The target is an OsmC family protein: MASETFVTFPGGKRVDTTIGNHVIRTDQPVASGGEDSAPSPFNLFMAAIGTCAGIYVLGFCQKRDLPTDGIRLRQRAHFDPETGVLARVELDIEVPPAFPEKYREALVRVADQCAVKKAIQAQPVFDVKTVVGA

The starting nanobody, numbered sequentially along its chain, is: QVKLEESGGGLVQAGGSLRLSCAASGSISSLDSTGWFRQAPGKEREFVADIYKDGGDTYYADSVKGRFTIYRDNYKNTVYLQMNSLKPEDTAVYYCNADSYPLGAEYWGQGTQVTVSS

Folding the sequences together gives this model.
Amino acid sequence: MASETFVTFPGGKRVDTTIGNHVIRTDQPVASGGEDSAPSPFNLFMAAIGTCAGIYVLGFCQKRDLPTDGIRLRQRAHFDPETGVLARVELDIEVPPAFPEKYREALVRVADQCAVKKAIQAQPVFDVKTVVGA
Amino acid sequence: QVKLEESGGGLVQAGGSLRLSCAASGSISSLDSTGWFRQAPGKEREFVADIYKDGGDTYYADSVKGRFTIYRDNYKNTVYLQMNSLKPEDTAVYYCNADSYPLGAEYWGQGTQVTVSS
Repeated sequence: MASETFVTFPGGKRVDTTIGNHVIRTDQPVASGGEDSAPSPFNLFMAAIGTCAGIYVLGFCQKRDLPTDGIRLRQRAHFDPETGVLARVELDIEVPPAFPEKYREALVRVADQCAVKKAIQAQPVFDVKTVVGA
Repeated sequence: QVKLEESGGGLVQAGGSLRLSCAASGSISSLDSTGWFRQAPGKEREFVADIYKDGGDTYYADSVKGRFTIYRDNYKNTVYLQMNSLKPEDTAVYYCNADSYPLGAEYWGQGTQVTVSS
């Protein structure tokens, strides 16, 4: 089932969208002519990758009553120096010393199944056109 | 929506075996994991085993590891729990559970009773 969201322009370099009852705001850094009032669209793209991996880690832990205190994901992006295009995303799942060693590899394998990452790797088709509104 | 239908529960003597089935229907392509929890009288529901969509990775609670095996039949959209060397402690209502993280959704079956007599 296809879902539908709308993107609007409240002023300046801001670009907003609404997902259900949640308003998602974006802006640009001052160096790019914005006011740095919200993350850039690319920041949100990176955040979607990280939080998607995060919900898989959280789900694995919650099912097994494993505490998540002290767990965090460290995300790092690497860009091709010649093209400037995103080339590599590192995700480190940092666990406290008390976290059971037997689950360390399992967290990696579960996080690797994240739907956002899989969608990126599937290379979806983009169809973009203008439509005259009423 | 996703519907989960369990079957295969029953009465069995200690040391015996049962196989539980969980047939999934509906919008199942979005499911990331399917598995089993159980709840004995007077106790909290506890994790038993699950299997993930990609790669077929399986995970087990320590209390059942080595005795229970979870596996999937993709043609039937069914996840099985083979329970061997059953003990009276395994007596519980067994619930099929499935998660869809892209949809933020969790699904449960109605449960099937497993009773292991000594």

All structures and changes in binding described here are computed predictions, not measurements.

## Design 1: Y52M+D99Y+Y101T

The modelled interface after Y52M+D99Y+Y101T is plausibly far less stable. In the starting binder, Y52 lies against target V110 and Q113, D99 forms a salt bridge with target K63, and Y101 covers target I55, Y56 and G59. The substitutions replace both rings and remove the charge, and the variant cannot be placed reliably on the target. Any of the three could be responsible. The starting nanobody remains the parent sequence, the best so far and the basis for the next design.

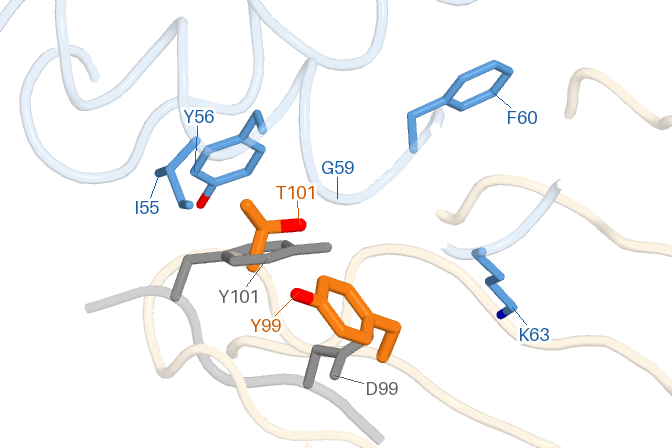
Y101T and D99Y near target I55, Y56 and K63, with old side chains gray, new ones orange and target residues blue. Here and below, any dashes link polar atoms that lie close in one sampled model; the description keeps to bonds found in a majority of the models.

## Design 2: Y59P

Judged against the parent sequence, Y59P confers greatly diminished predicted binding. Binder Y59, in CDR2, rests on a hydrophobic patch formed by target F60, A106 and V110. With proline, no dependable binding arrangement emerges. Proline cannot reach as far as tyrosine and also restricts the backbone, so either lost packing or local distortion could explain the result.

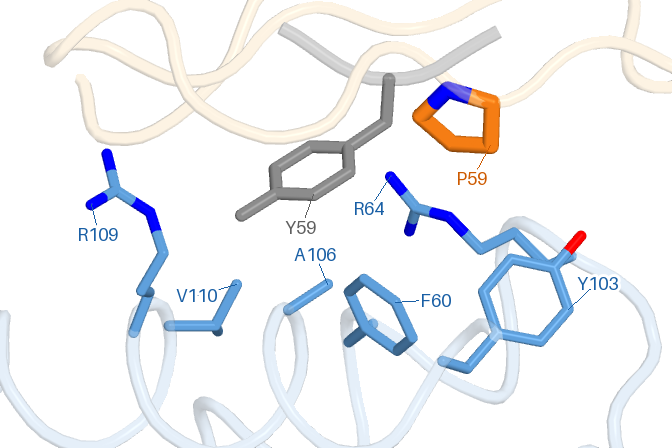
Y59P beside target F60, A106 and V110.

## Design 3: Y101L

Y101L is predicted to leave the interaction with the target essentially alone. At this CDR3 position, leucine keeps the contacts with target I55 and Y56, loses the one with G59, and adds a backbone hydrogen bond to Y56. A moderately sized hydrophobic side chain therefore seems sufficient here. With no clear gain, the parent sequence keeps Y101.

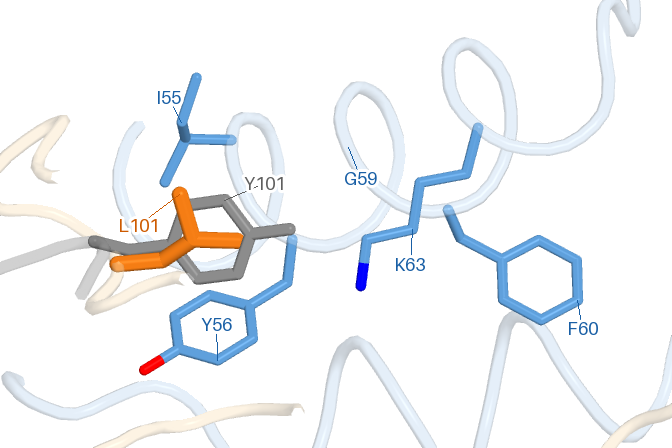
Y101L beside target I55, Y56 and G59.

## Design 4: Y52S

For Y52S, predicted binding is much lower. The CDR2 tyrosine sits against target V110 and Q113, whereas the serine variant has no well-defined position on the target. Serine keeps a hydroxyl but lacks the ring, which suggests that tyrosine's reach and broad surface matter. Losing Y52 may also have contributed to the outcome of design 1.

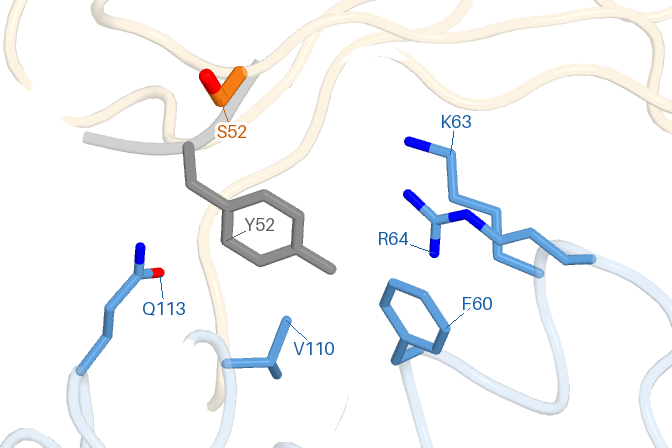
Y52S near target F60, V110 and Q113.

## Design 5: S33V

S33V yields a binder that is expected to grip the target more firmly than the parent sequence does. Binder S33, in CDR1, hydrogen-bonds to target K63, while valine only grazes that lysine. The surrounding contacts shift too: binder D50 loses its salt bridge to target K63, binder N97 gains a hydrogen bond to it, and binder D54 settles against target K118.

Valine makes so little contact that its benefit is probably indirect, perhaps through the way its branched side chain positions the loops. Giving up a hydrogen bond need not be costly when the partner finds another. S33V is carried forward into the parent sequence.

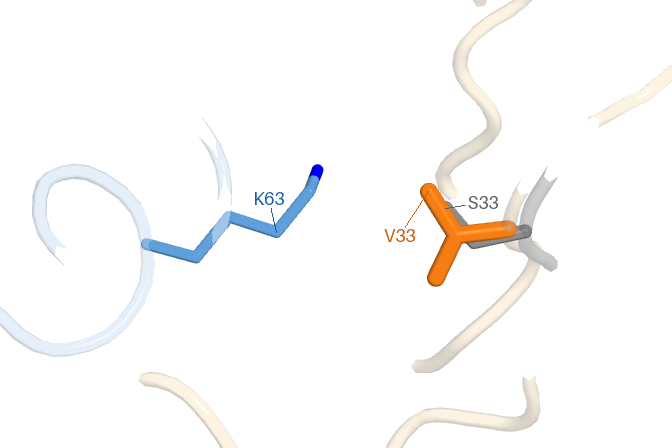
S33V beside target K63.

## Design 6: Y52F+N97R+D99H

After Y52F+N97R+D99H, the computed interface is plausibly much less stable. In the parent sequence, N97 and D99 of CDR3 hold target K63 through a hydrogen bond and a salt bridge, and Y52 meets target V110 and Q113. The variant gives no trustworthy complex. Placing a positive arginine near the lysine while removing a negative partner is a likely cause, although the effect of losing the Y52 hydroxyl cannot be separated out.

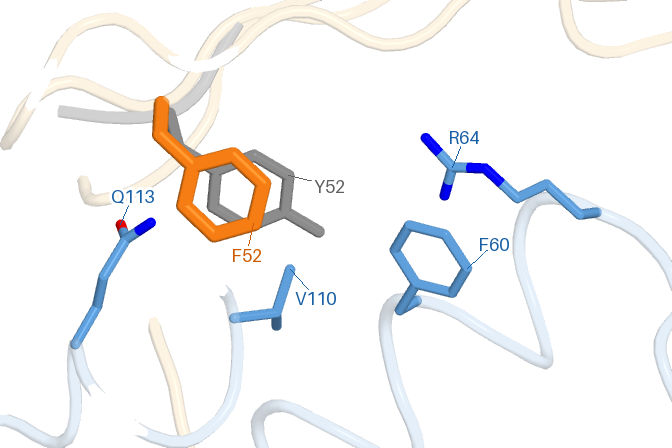
Y52F, with the variant laid onto the earlier design's pose, near target V110 and Q113.

## Design 7: Y52H+D54E+Y101W

Relative to the parent sequence, Y52H+D54E+Y101W confers sharply diminished predicted binding. Binder H52 only brushes target F60, R64, V110 and Q113, and binder Y59 loses contact with V110. Binder E54 keeps the salt bridge to target K118 but lacks the backbone hydrogen bond that D54 makes to target Q113. Binder W101 retains target Y56 and G59 while trading I55 for F60.

Looser packing around target V110 would agree with the Y52S result, since histidine is also smaller than tyrosine, but the other substitutions may share the blame.

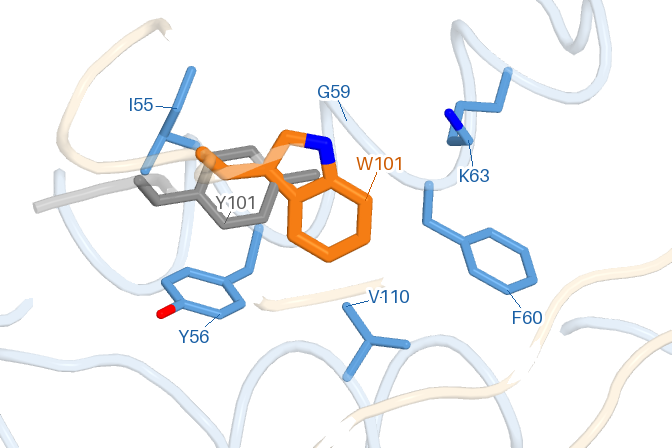
Y101W among target I55, Y56, G59 and F60.

## Design 8: V33I+D57N+Y59M

The thing to know about V33I+D57N+Y59M is that it greatly weakens the predicted interaction. Binder D57, in CDR2, forms a salt bridge with target R109, which neutral asparagine cannot reproduce. Methionine replaces the flat ring over target F60, A106 and V110 with a flexible chain, and isoleucine adds bulk near target K63. Each could be costly, and the variant's placement is too uncertain to reveal new contacts.

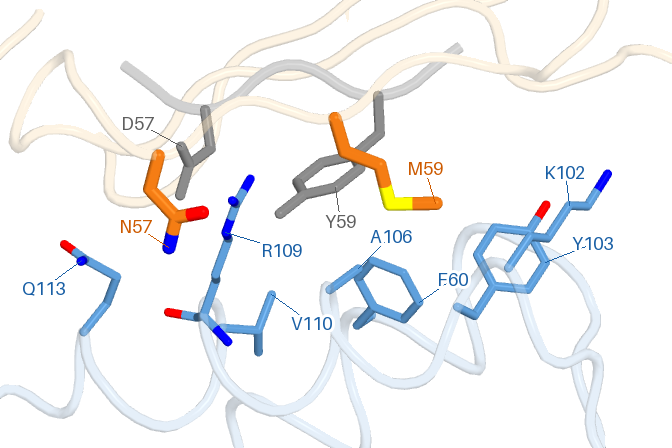
Y59M and D57N near target F60, A106, R109 and V110.

## Design 9: D32Y+D57N+Y59R

For D32Y+D57N+Y59R, computed binding is far lower. Binder D32, in CDR1, touches and hydrogen-bonds to target Y56, and a bulky tyrosine may not fit in its place. The other substitutions remove the acidic partner of target R109 and bring a positive charge to the neighbouring hydrophobic patch. Repulsion is a reasonable guess, though there is no reliable bound structure to check it against.

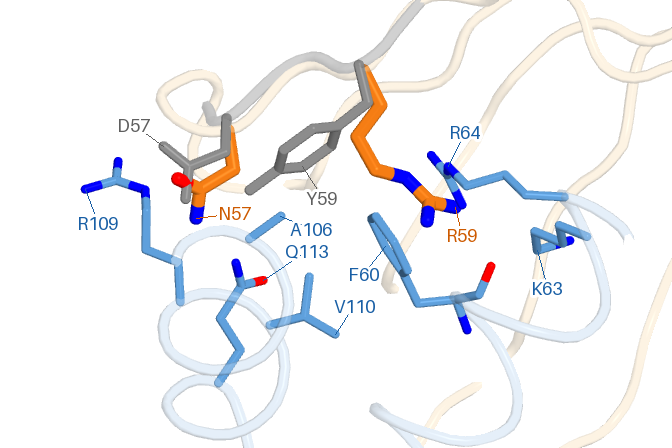
Y59R and D57N, with the variant superimposed on the earlier design's pose, near target F60, R109 and V110.

## Design 10: D54S

D54S yields a binder predicted to hold the target about as firmly as the parent sequence. In CDR2, serine preserves the packing and backbone hydrogen bond with target Q113 but gives up the packing and salt bridge with target K118. That charge pair appears dispensable, as salt bridges often are when water can satisfy both partners. The parent sequence is unchanged.

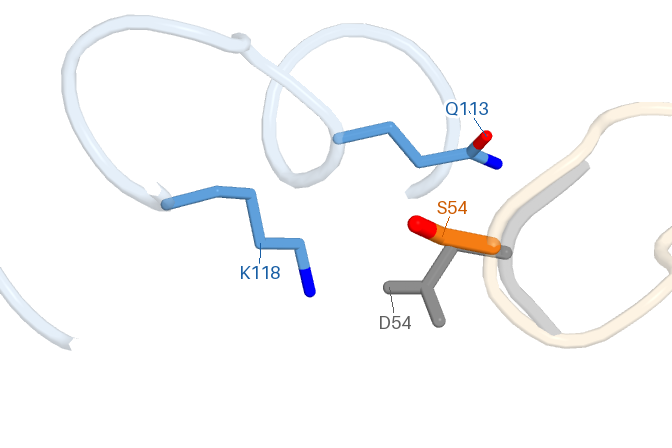
D54S beside target Q113 and K118.

## Design 11: D54S+G55T+P102A

The modelled interface after D54S+G55T+P102A is plausibly more stable. Binder S54 hydrogen-bonds to target Q113 and K118, replacing the salt bridge, and T55 leans on Q113 where glycine made no lasting contact. In CDR3, P102 rested on target A115, whereas alanine only skims target C52, Y56 and A115. Elsewhere, binder D99 and Y101 close against target K63 and binder E106 gains a salt bridge to it, while binder Y59 slips off target V110.

Since D54S alone changes little, the gain seems to need G55T, P102A or some combination of the three. Threonine may add surface and stiffen CDR2, and alanine may let CDR3 adjust. All three join S33V in the parent sequence.

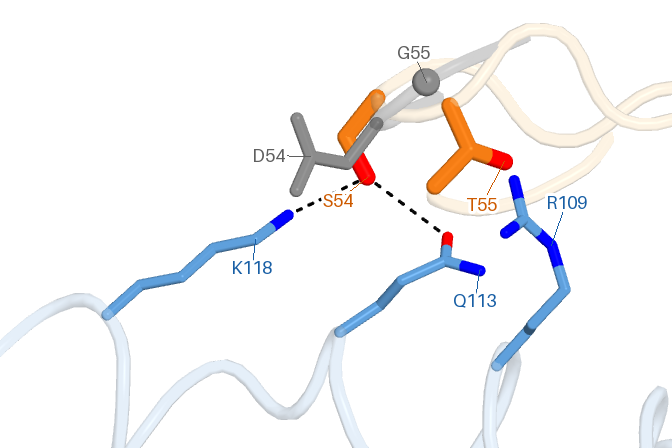
D54S and G55T near target R109, Q113 and K118.

## Design 12: L31F+T34V+S100N

Judged against the new parent sequence, L31F+T34V+S100N confers no appreciable change in predicted binding. Binder positions 31 and 34 in CDR1 and 100 in CDR3 make no persistent target contact before or after. Binder S54 exchanges its hydrogen bond to target Q113 for simple packing. Belonging to a binding loop does not necessarily put a side chain in the interface, and these substitutions are not kept.

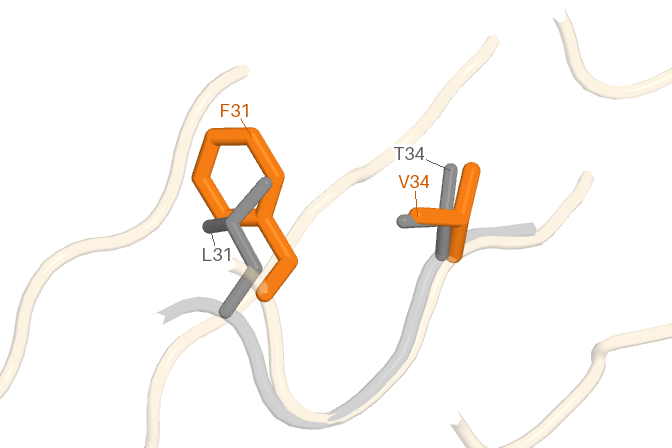
L31F and T34V, with no target residue close enough to draw.

## Design 13: D32F+Y52R+T55S

D32F+Y52R+T55S is expected to weaken the interaction severely. Phenylalanine's side chain cannot hydrogen-bond to target Y56 as aspartate's can, arginine puts a flexible, charged chain where a ring met target V110, and serine trims the threonine lying against target Q113. No convincing complex emerges. The result fits the earlier sensitivity of binder Y52 without isolating it.

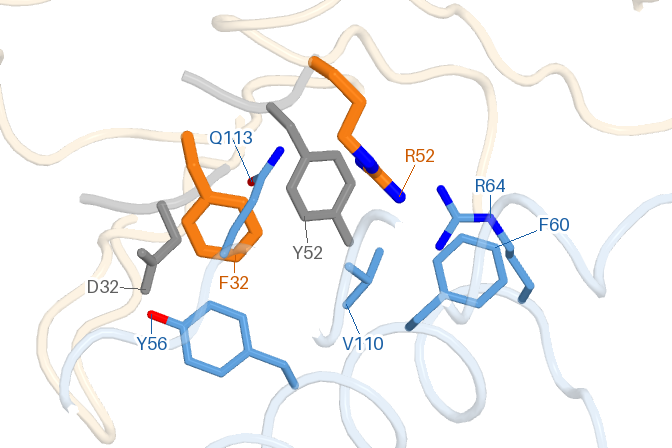
Y52R and D32F near target Y56, V110 and Q113.

## Design 14: K53I

For K53I, predicted binding is roughly steady. Although this CDR2 position lies between interface residues, neither lysine nor isoleucine engages the target consistently. Target K63 loses its packing with binder D99 and its salt bridge with binder E106, apparently at little cost. The parent sequence retains K53.

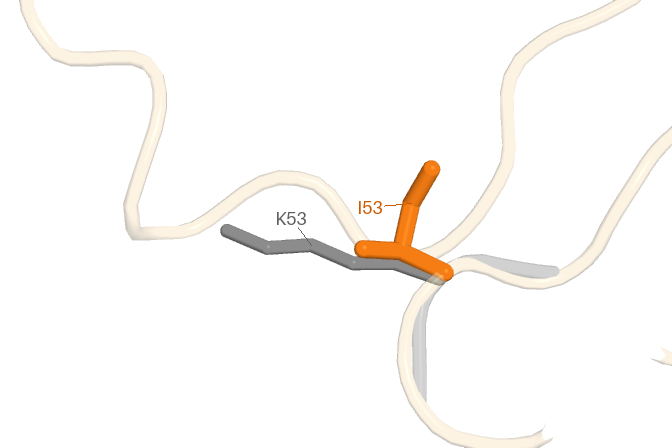
K53I, with no target residue near enough to show.

## Design 15: S100N

S100N yields a binder expected to grip the target about as firmly as the parent sequence. Neither residue makes sustained target contact, in agreement with design 12. Target K63 loses its packing with binder D99 and Y101 and its salt bridge with binder E106. These contacts appeared in design 11, so losing them without penalty suggests that they were not the main source of that gain. S100N is not carried forward.

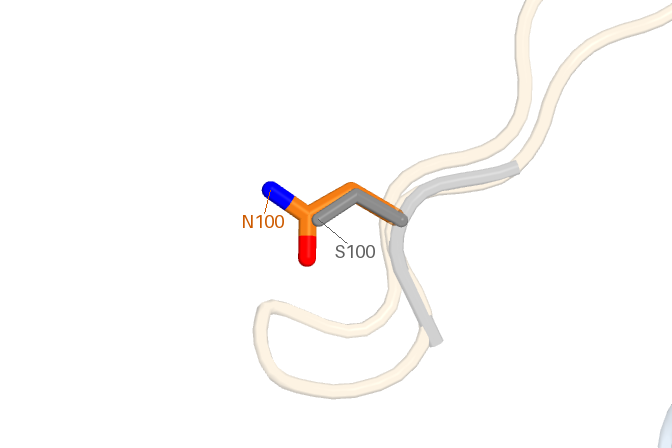
S100N, with no target residue close enough to appear.

## The resulting binder

The best overall is design 11, which carries S33V+D54S+G55T+P102A: QVKLEESGGGLVQAGGSLRLSCAASGSISSLDVTGWFRQAPGKEREFVADIYKSTGDTYYADSVKGRFTIYRDNYKNTVYLQMNSLKPEDTAVYYCNADSYALGAEYWGQGTQVTVSS

Its predicted binding is far better than that of the starting nanobody, and its interface is modelled with moderate confidence.

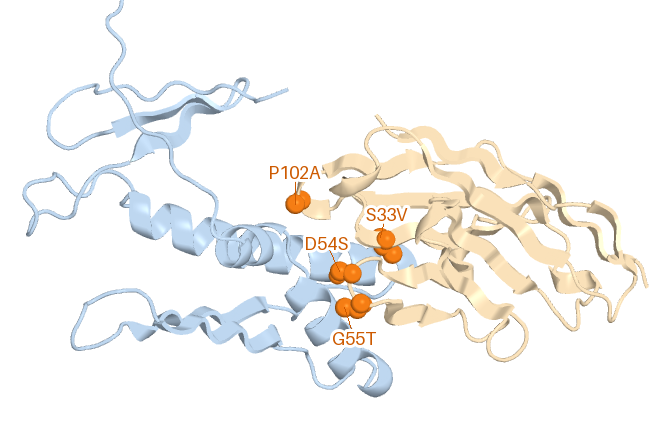
The whole final complex, with the target pale blue, the binder pale orange and the side chains that differ from the start as orange spheres.

## What this target wants from a binder

The predictions favor tyrosines at binder positions 52 and 59, covering target V110 and Q113, and F60 and A106, respectively. Binder position 101 needs no ring: either tyrosine or leucine suits target I55 and Y56.

Around this packing, the favored binder meets the target's positive charges with acids. Binder D50, D57, D62 and D99 pair with target R64, R109, K102 and K63, respectively. Binder D32 and N97 hydrogen-bond to target Y56 and K63, and framework F37 and F47 lie against target K63 and R64. None of these binder residues is tested alone, so their individual worth is uncertain.

The predictions also favor valine at binder position 33 and the combination of S54, T55 and A102, while the substitutions tried at 31, 34, 53 and 100 offer little. They argue against shrinking Y52 to serine or placing proline at 59. Less directly, they argue against other replacements of these tyrosines, bulky aromatics at 32, and removing acids or adding positive charge opposite target K63 and R109.